How does a protein grip a surface that is both acidic and oily? This site on an ASCH domain-containing protein from Nocardioides sets aspartates and glutamates beside aromatic and aliphatic side chains, so a binder must satisfy charges while fitting against nonpolar groups. The binder here is a nanobody, numbered sequentially along its chain, as is the target. None of these binders has been made or tested, and all structures and binding effects are computed.

Target sequence: MSDTESLVAAFWEVAKRRARLSSLPGYFGPSALESLAPPAWSFGDSADGEALLTELLASGSLTSEVPLSDYTDADEALPETGTLGILLDGAGAPVALVVTDEVQVSTAAAGETVSETLRVVYRA

Starting nanobody: QVQLVESGGGLVQAGGSLRLSCAASRSVPRVLRMGWYRQAPGKQRELVADISRRGRTNYADSVKGRFTIARDNAKNTAYLQMNSLKPEDTAVYYCNARVKHPFSYNLWGQGTQVTVSS

A model of the two together, with the target as the first chain:
């Protein structure tokens, strides 16, 4: 098990006890899936990625707006409310449990846009 | 840790060619779109070209007919062939990938310098 995998597992054990998971949108309660950590990911180690992480941790949420065509041109499903993730910093250390809090599709002059809000639900 | 690494930049005379490559340093989650942006000193970062997973391309007007973007989905790699280079193409070129996992966001490379001498 890599250092990152070990850190994520340890983080998840604490996070699942400390977070109010039952109050999250789309939460299904304790299950076999809850014993597995949510996917871990990062914004990367570039200056842009560190800026996104800093903003998220300071404000508690981030909203992204992506053209719908980015999903449809990739044959990818839209994001789903209630999806959990473990956010890593640029060095690969877990720093937050996050959830997809809201997903909206809206029509703008330039076409359809998917708005997705990410929210911090627990931080180390 | 996921990152994008650019290569192929450098110094070239006007009228010359360069080919930029961008590869993930490890497995990248679902990649919706890959592209290249550039930023010259004192200017805002601008789109040069992007390409969807299915191969649909967009180009800035200033590079149409001279630059070609391509993508190898199996290797999660994007290429920018730059022909007929002009001094105004001088900039730092950044690889960009819009990824989904689970939140959709932009993943950026560190940038590679392209300098076109007259």
């Amino acid at each position: 098990m890599s250092d990152t995998e070990s850190l994520v597992a340890a983080f998840w054990e604490v996070a699942k006890r400390r977070a109010r998971l039952s109050s999250l949108p789309g939460y299904f309660g304790p299950s076999a899936l809850e014993s597995l950590a949510p996917p871990a990911w990062s914004f990367g180690d570039s200056a842009d990625g560190e800026a996104l992480l800093t903003e998220l941790l300071a404000s508690g949420s981030l909203t992204s707006e992506v053209p719908l065509s980015d999903y449809t041109d990739a044959d990818e499903a839209l994001p789903e409310t209630g999806t959990l993730g473990i956010l890593l910093d640029g060095a690969g250390a877990p720093v937050a449990l996050v959830v997809t809090d809201e997903v909206q599709v809206s029509t703008a002059a330039a076409g359809e846009t998917v708005s997705e809000t990410l929210r911090v639900v627990y931080r180390a | 840790q996921v990152q994008l690494v650019e290569s192929g930049g450098g110094l070239v005379q006007a009228g010359g060619s360069l080919r930029l490559s961008c590869a993930a340093s490890r497995s990248v989650p679902r990649v919706l779109r890959m592209g290249w942006y550039r930023q010259a000193p004192g200017k805002q970062r601008e789109l040069v070209a992007d390409i969807s997973r299915r191969g649909r391309t967009n180009y800035a007007d200033s590079v149409k007919g001279r630059f070609t973007i391509a993508r190898d989905n199996a290797k999660n790699t994007a290429y920018l062939q730059m022909n007929s280079l002009k001094p105004e193409d001088t900039a730092v070129y950044y690889c960009n990938a819009r990824v989904k996992h689970p939140f959709s966001y932009n993943l950026w490379g560190q940038g590679t310098q392209v300098t076109v001498s007259s």

Each variant carries mutations in the nanobody and is compared with the working design, the best so far, which is initially the starting sequence.

Q: How should Arg30Lys/Tyr105Leu/Leu107Gln rank against the working design in predicted binding?

A: Below it. In CDR1, Lys30 keeps the salt bridge to the target's Glu76. In CDR3, Leu105 still meets the target's Phe43 and reaches Leu52, but gives up tyrosine's contact with Trp41 and hydrogen bond to the Ser42 backbone. Gln107 loses a marginal contact. Removing the ring at 105 may be the cost, though no mutation is isolated.

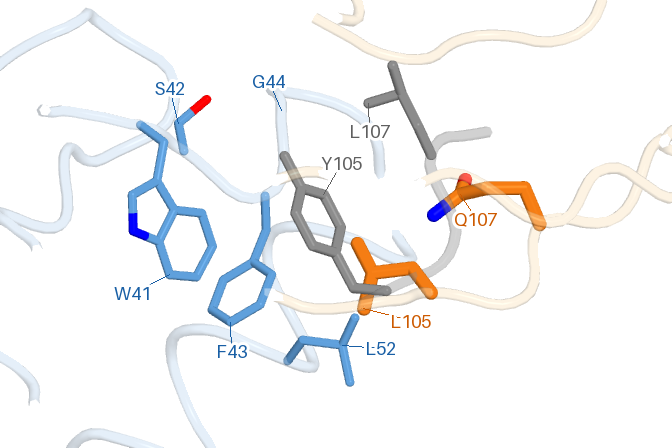
Tyr105Leu and Leu107Gln near target Trp41, Ser42, Phe43 and Leu52, with old side chains gray, new ones orange and target residues blue. Throughout, dashed lines are the polar contacts of just the one model drawn; a bond that most other predictions lack is treated as absent in the text.

Q: Is predicted binding increased, decreased or unchanged by Ser104Lys?

A: Greatly decreased, and the model cannot place the nanobody reliably. Ser104 in CDR3 hydrogen-bonds to the target's Tyr71 and, through its backbone, to Ser64 and Glu116. A long lysine probably cannot fit this close approach, however attractive its charge.

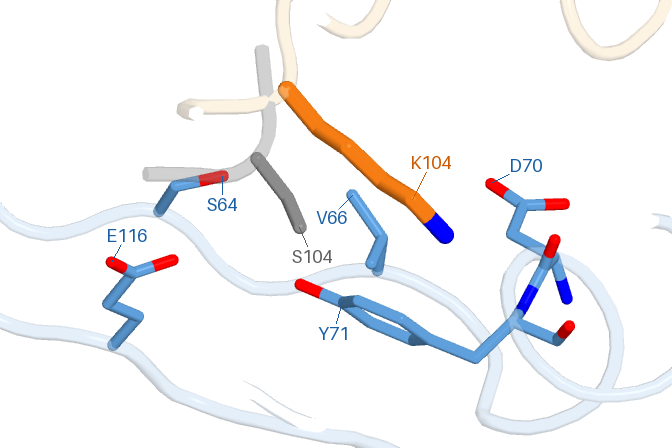
Ser104Lys with target Ser64, Val66, Tyr71 and Glu116.

Q: How does Phe103Trp stack up against the working design on predicted binding?

A: Far behind, with no dependable docking. Phe103 in CDR3 nestles among the target's Trp41, Phe43, Leu62, Thr63, Ser64, Glu116 and Leu118. Tryptophan is also aromatic, so the likely trouble is a pocket too tight for its larger ring system.

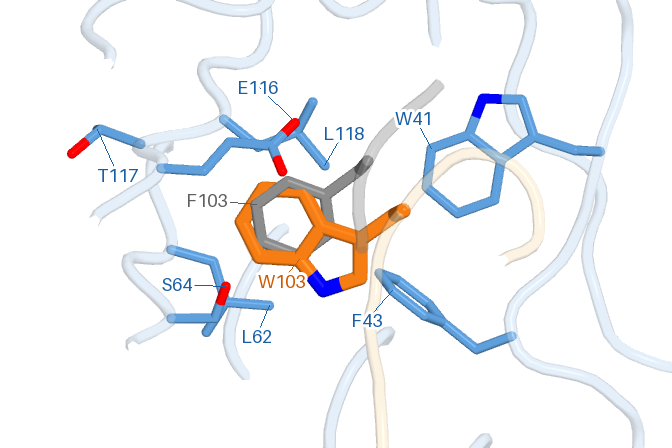
Phe103Trp with target Trp41, Phe43, Leu62 and Leu118.

Q: Where should Arg54Phe/Arg98Tyr/Ser104Asn rank in modelled binding?

A: Far below the working design, and its placement is uncertain. Arg54 in CDR2 pairs with the target's Asp75, and Arg98 in CDR3 with Asp70. Neutral rings cannot replace those salt bridges, and asparagine adds bulk at 104. Any of these could be responsible.

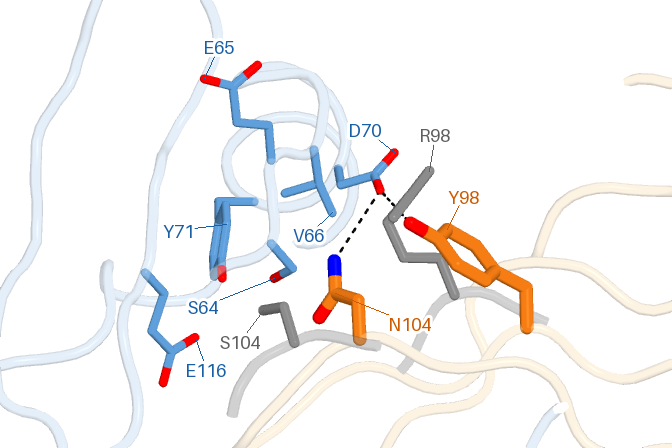
Ser104Asn and Arg98Tyr with target Ser64, Val66, Asp70 and Tyr71.

Q: Does Arg56Gln/Ser104Gly/Leu107Trp increase, decrease or preserve predicted binding?

A: It decreases it sharply, leaving no trustworthy arrangement to inspect. Gln56 in CDR2 lacks the charge that pairs with the target's Asp73, Gly104 removes a hydroxyl and may loosen CDR3, and Trp107 adds bulk at the interface's edge. Their effects cannot be separated.

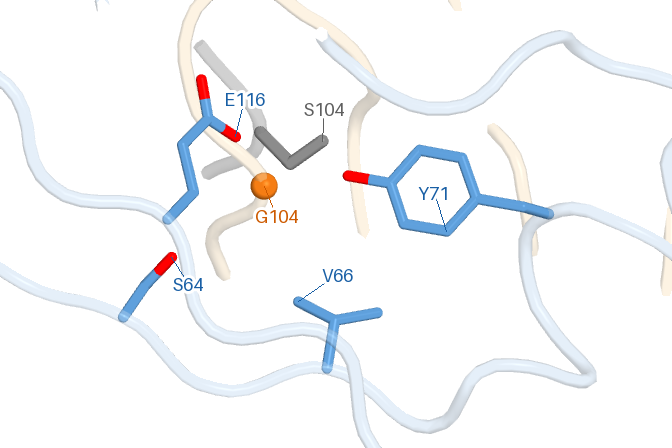
Ser104Gly with target Ser64, Val66, Tyr71 and Glu116.

Q: How does Arg54His/Ser104Pro compare with the working design on predicted binding?

A: It comes out ahead and becomes the working design. His54 trades the salt bridge with the target's Asp75 for hydrogen bonds to that residue and the Asp73 backbone. Pro104 gives up serine's hydrogen bonds and rests against the target's Ser64 and Val66. The nanobody also resettles, bringing its Gln1 and Val2 to the target's Asp45, Ser46 and Glu50. A compact, rigid proline may brace CDR3, but neither mutation can claim the gain alone.

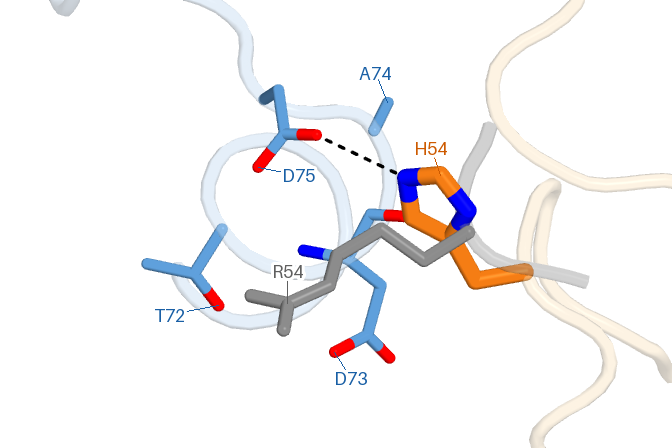
Arg54His with target Asp73, Ala74 and Asp75.

Q: How should Arg30Lys/Arg53Lys/Phe103Ile be ranked for predicted binding?

A: Far below the working design. Both lysines form salt bridges with the target's Glu76, although Lys30 lacks arginine's hydrogen bond to the Ala74 backbone. Ile103 stays in the pocket but no longer reaches the target's Trp41 or Thr63. Poorer filling is a plausible cause, though the lysines may contribute.

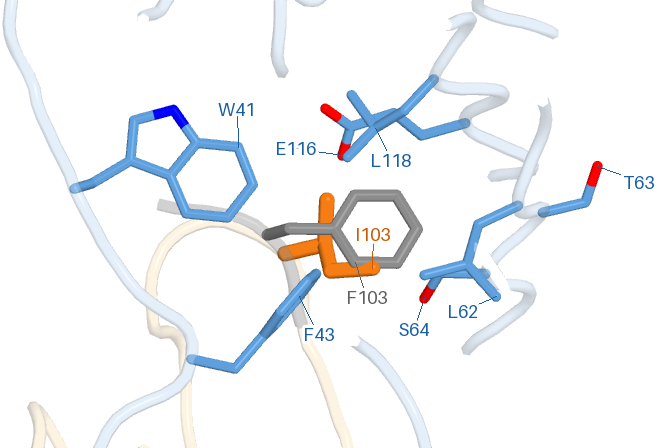
Phe103Ile with target Trp41, Phe43, Leu62 and Thr63.

Q: Classify the predicted effect of Pro102Gly on binding as increased, decreased or unchanged.

A: Increased, so Gly102 is carried forward. Proline at this CDR3 position lies against the target's Trp41. Glycine only brushes it, while the nanobody's neighboring His101 gains contact with that ring. Glycine's backbone freedom may let the loop settle more comfortably around Phe103.

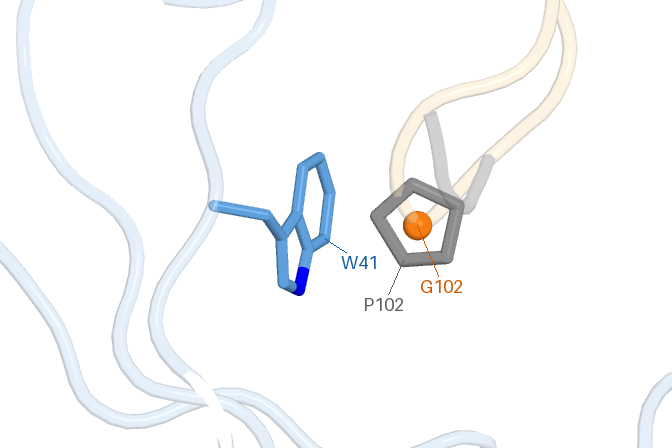
Pro102Gly beside target Trp41.

Q: How does Arg30Phe/Phe103Ile stack up on modelled binding?

A: Far behind the working design. Phe30 loses arginine's salt bridge to the target's Glu76 and hydrogen bond to Ala74, even though the nanobody's Arg53 takes up both partners. Ile103 again misses the target's Trp41. Both variants with this isoleucine fare badly, which casts suspicion on it without isolating it.

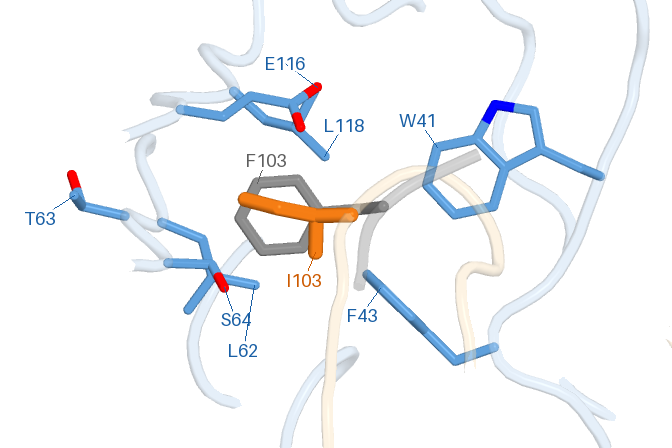
Phe103Ile with target Trp41, Phe43, Leu62 and Leu118.

Q: Should Tyr105Phe rank above, below or level with the working design in predicted binding?

A: About level, so it is not adopted. Phe105 keeps the contacts with the target's Phe43 and Leu52 and loses the hydrogen bond to the Phe43 backbone. Tyrosine's hydroxyl appears to add little here.

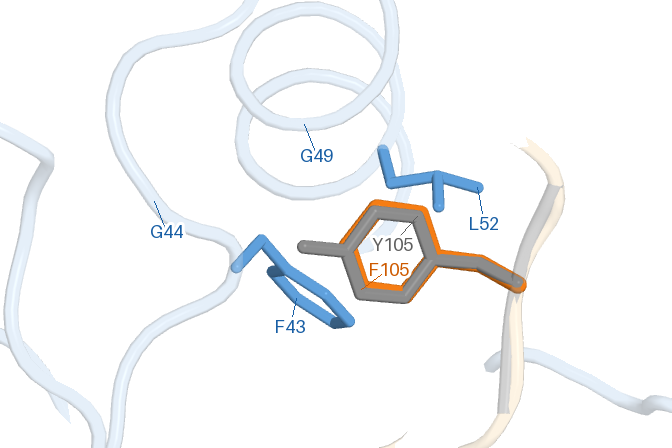
Tyr105Phe with target Phe43 and Leu52.

Q: What does Gly102Met/Tyr105Val/Leu107His do to predicted binding?

A: It decreases it greatly. Met102 spreads over the target's Trp41, Thr83, Val98, Leu118 and their neighbors, and Val105 still touches Phe43 and Leu52. However, Val105 lacks tyrosine's ring and hydrogen bond, His107 loses contact with the target's Asp48, and the nanobody's Gln1 and Arg26 lose their links to Glu50 and Asp45, respectively. New contacts in one place do not guarantee a better overall fit.

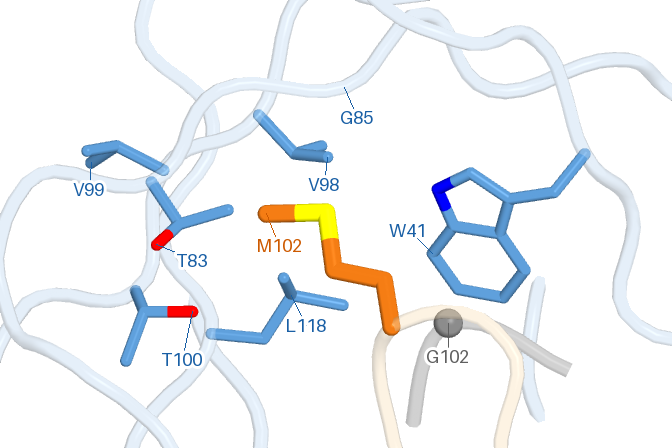
Gly102Met with target Trp41, Thr83, Val98 and Leu118.

Q: How does Leu32Asp/Gly102Glu/Pro104Leu measure up on predicted binding?

A: Far behind the working design, with no reliable binding geometry. Leu32 in CDR1 lies against the target's Asp70, Ala74 and Glu76, where an aspartate would probably be repelled. Glu102 brings another negative charge near the target's Glu116, and Leu104 replaces the rigid residue on Val66. All are possible causes.

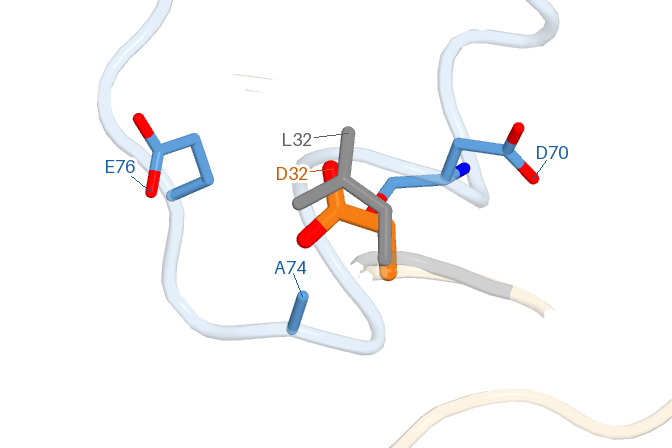
Leu32Asp, with the variant laid onto the earlier design's pose, near target Asp70, Ala74 and Glu76.

Q: Where should Arg53Lys/Phe103Leu be placed in predicted binding?

A: Below the working design. Lys53 in CDR2 adds a salt bridge to the target's Glu76, but Leu103 loses Trp41, Phe43 and Thr63. As with isoleucine, an aliphatic side chain seems a poor substitute for the flat ring, although the lysine's share is unknown.

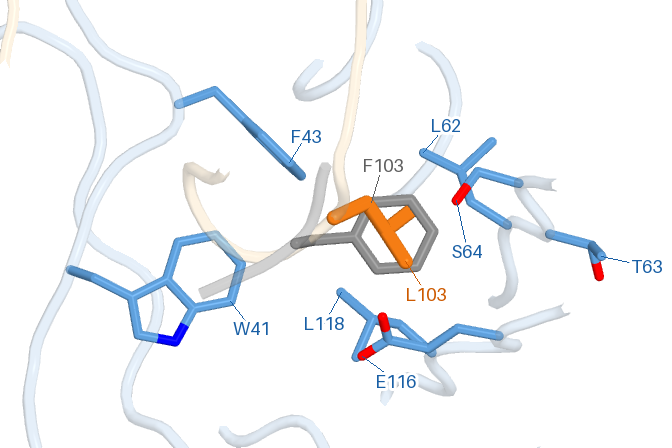
Phe103Leu with target Trp41, Phe43, Leu62 and Leu118.

Q: Is binding expected to increase, decrease or stay unchanged with Arg30Glu?

A: To decrease. Glu30 makes no lasting contact, forfeiting the salt bridge to the target's Glu76 and the hydrogen bond to Ala74. The nanobody's Arg53 steps in at both, apparently without making up the loss. This single mutation suggests that negative charge is unwelcome beside the acidic loop.

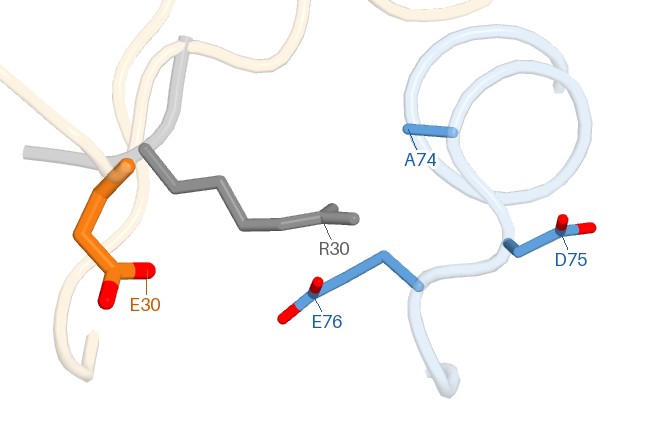
Arg30Glu with target Ala74, Asp75 and Glu76.

Q: How does Tyr105Gln stack up against the working design on computed binding?

A: Behind it. Gln105 keeps the hydrogen bond to the target's Phe43 backbone and still touches Phe43 and Leu52, so its own contacts do not explain the drop. Elsewhere, the nanobody's Gln1 loses the target's Ser46 and Glu50, and Arg26 loses Asp45. Since phenylalanine holds level without that hydrogen bond, the ring probably matters more.

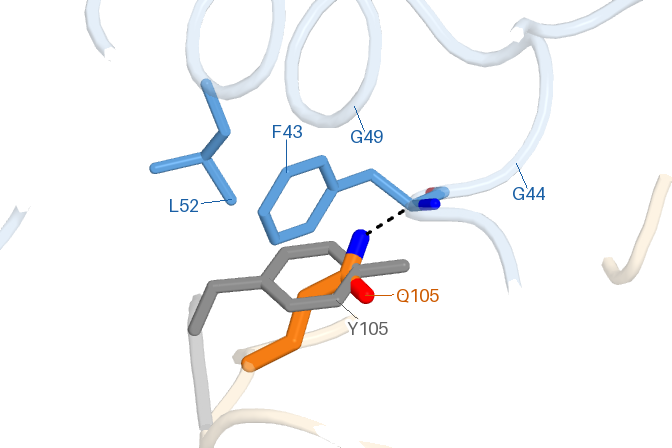
Tyr105Gln with target Phe43 and Leu52.

Q: How should Arg33Leu/Ser52Ile/Gly102Met rank in predicted binding?

A: Far below the working design. Leu33 in CDR1 abandons arginine's salt bridges to the target's Asp70 and Asp73 and its hydrogen bond to Ser69. Ile52 in CDR2 stays against the target's Asp73, Met102 reaches Trp41, Leu84 and Gly85, and the nanobody moves somewhat. The lost charge is a likely cost, but Met102 also appears in an earlier poor variant.

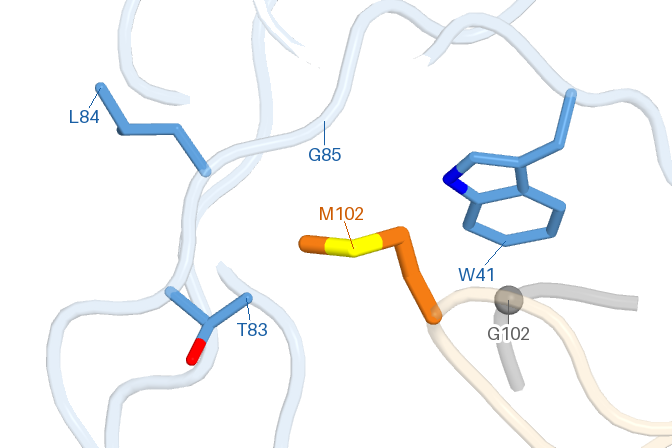
Gly102Met with target Trp41, Thr83, Leu84 and Gly85.

Q: Classify predicted binding for Leu32Phe/Phe103Asn/Pro104Leu as increased, decreased or unchanged.

A: Greatly decreased, and the nanobody docks differently. Asn103 leaves the pocket and merely grazes the target's Asp70. Leu104 moves from the target's Val66 to Asp70, while Phe32 exchanges Asp70 and Ala74 for Tyr71. A small polar residue at 103 probably cannot anchor CDR3, though the other mutations may share the blame.

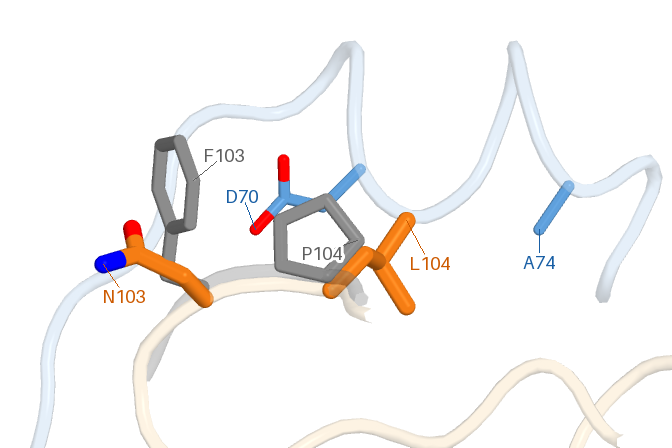
Phe103Asn and Pro104Leu, with the old binder laid onto the new pose, near target Asp70 and Ala74.

Q: How does Arg53Ala/His101Val/Tyr105Phe stack up against the working design on predicted binding?

A: Ahead of it, and all three mutations are kept. Ala53 still touches the target's Ala74, Val101 in CDR3 still meets Trp41, and Phe105 stays on Phe43 and Leu52. The nanobody's Ser52 gains a hydrogen bond to the target's Asp73, but the contacts explain little of the improvement. Tyr105Phe alone is about neutral, which points toward the other mutations or the combination.

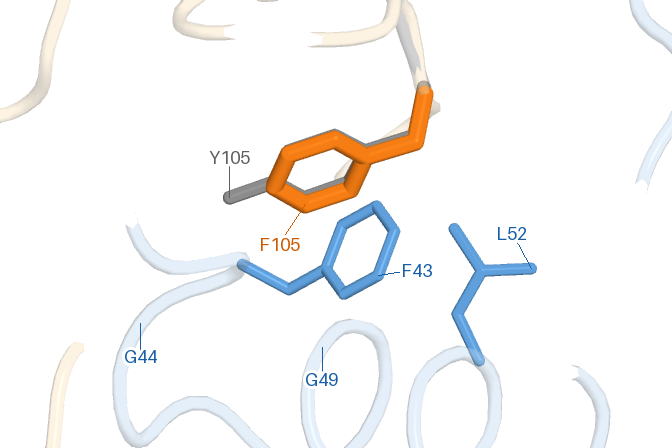
Tyr105Phe with target Phe43, Gly44, Gly49 and Leu52.

This last working design is the best overall. It carries Arg53Ala/Arg54His/His101Val/Pro102Gly/Ser104Pro/Tyr105Phe, is predicted to bind far better than the start, and has a confidently modelled interface.

Final nanobody: QVQLVESGGGLVQAGGSLRLSCAASRSVPRVLRMGWYRQAPGKQRELVADISAHGRTNYADSVKGRFTIARDNAKNTAYLQMNSLKPEDTAVYYCNARVKVGFPFNLWGQGTQVTVSS

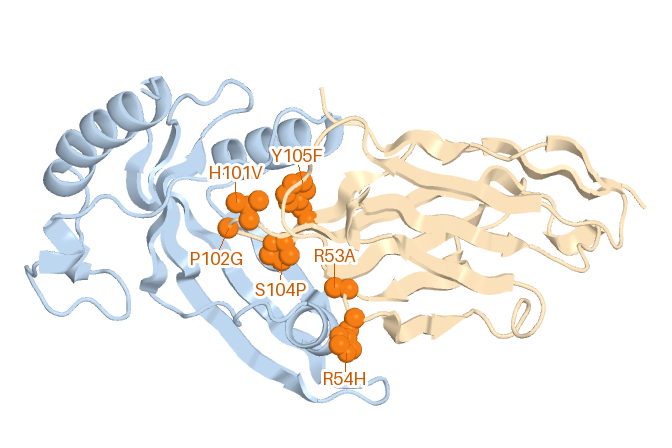
The whole final complex, with the target pale blue, the binder pale orange and the side chains that differ from the start as orange spheres.

Against this target, the predictions favor a closely fitted CDR3. Phenylalanine at binder position 103 fills the pocket formed by the target's Trp41, Phe43, Leu62 and Leu118, and no variant replacing it does as well. Around it they favor glycine at 102, compact proline at 104 and an aromatic ring at 105, with or without a hydroxyl. Valine at 101 suits the target's Trp41 in the best design, though it is never tried alone.

The acidic surface is met by the binder's positive charges: Arg30 and Lys100 pair with the target's Glu76, Arg33 and Arg98 with Asp70, Arg56 with Asp73, and Arg26 with Asp45. Not every arginine is needed, since the best design has alanine at 53 and histidine at 54. The predictions discourage negative charge at 30, tryptophan at 103, lysine at 104 and glutamine at 105. Less certainly, because the evidence comes from combined mutations, they discourage long side chains at 102, non-aromatic ones at 103, aspartate at 32 and loss of the charge at 33.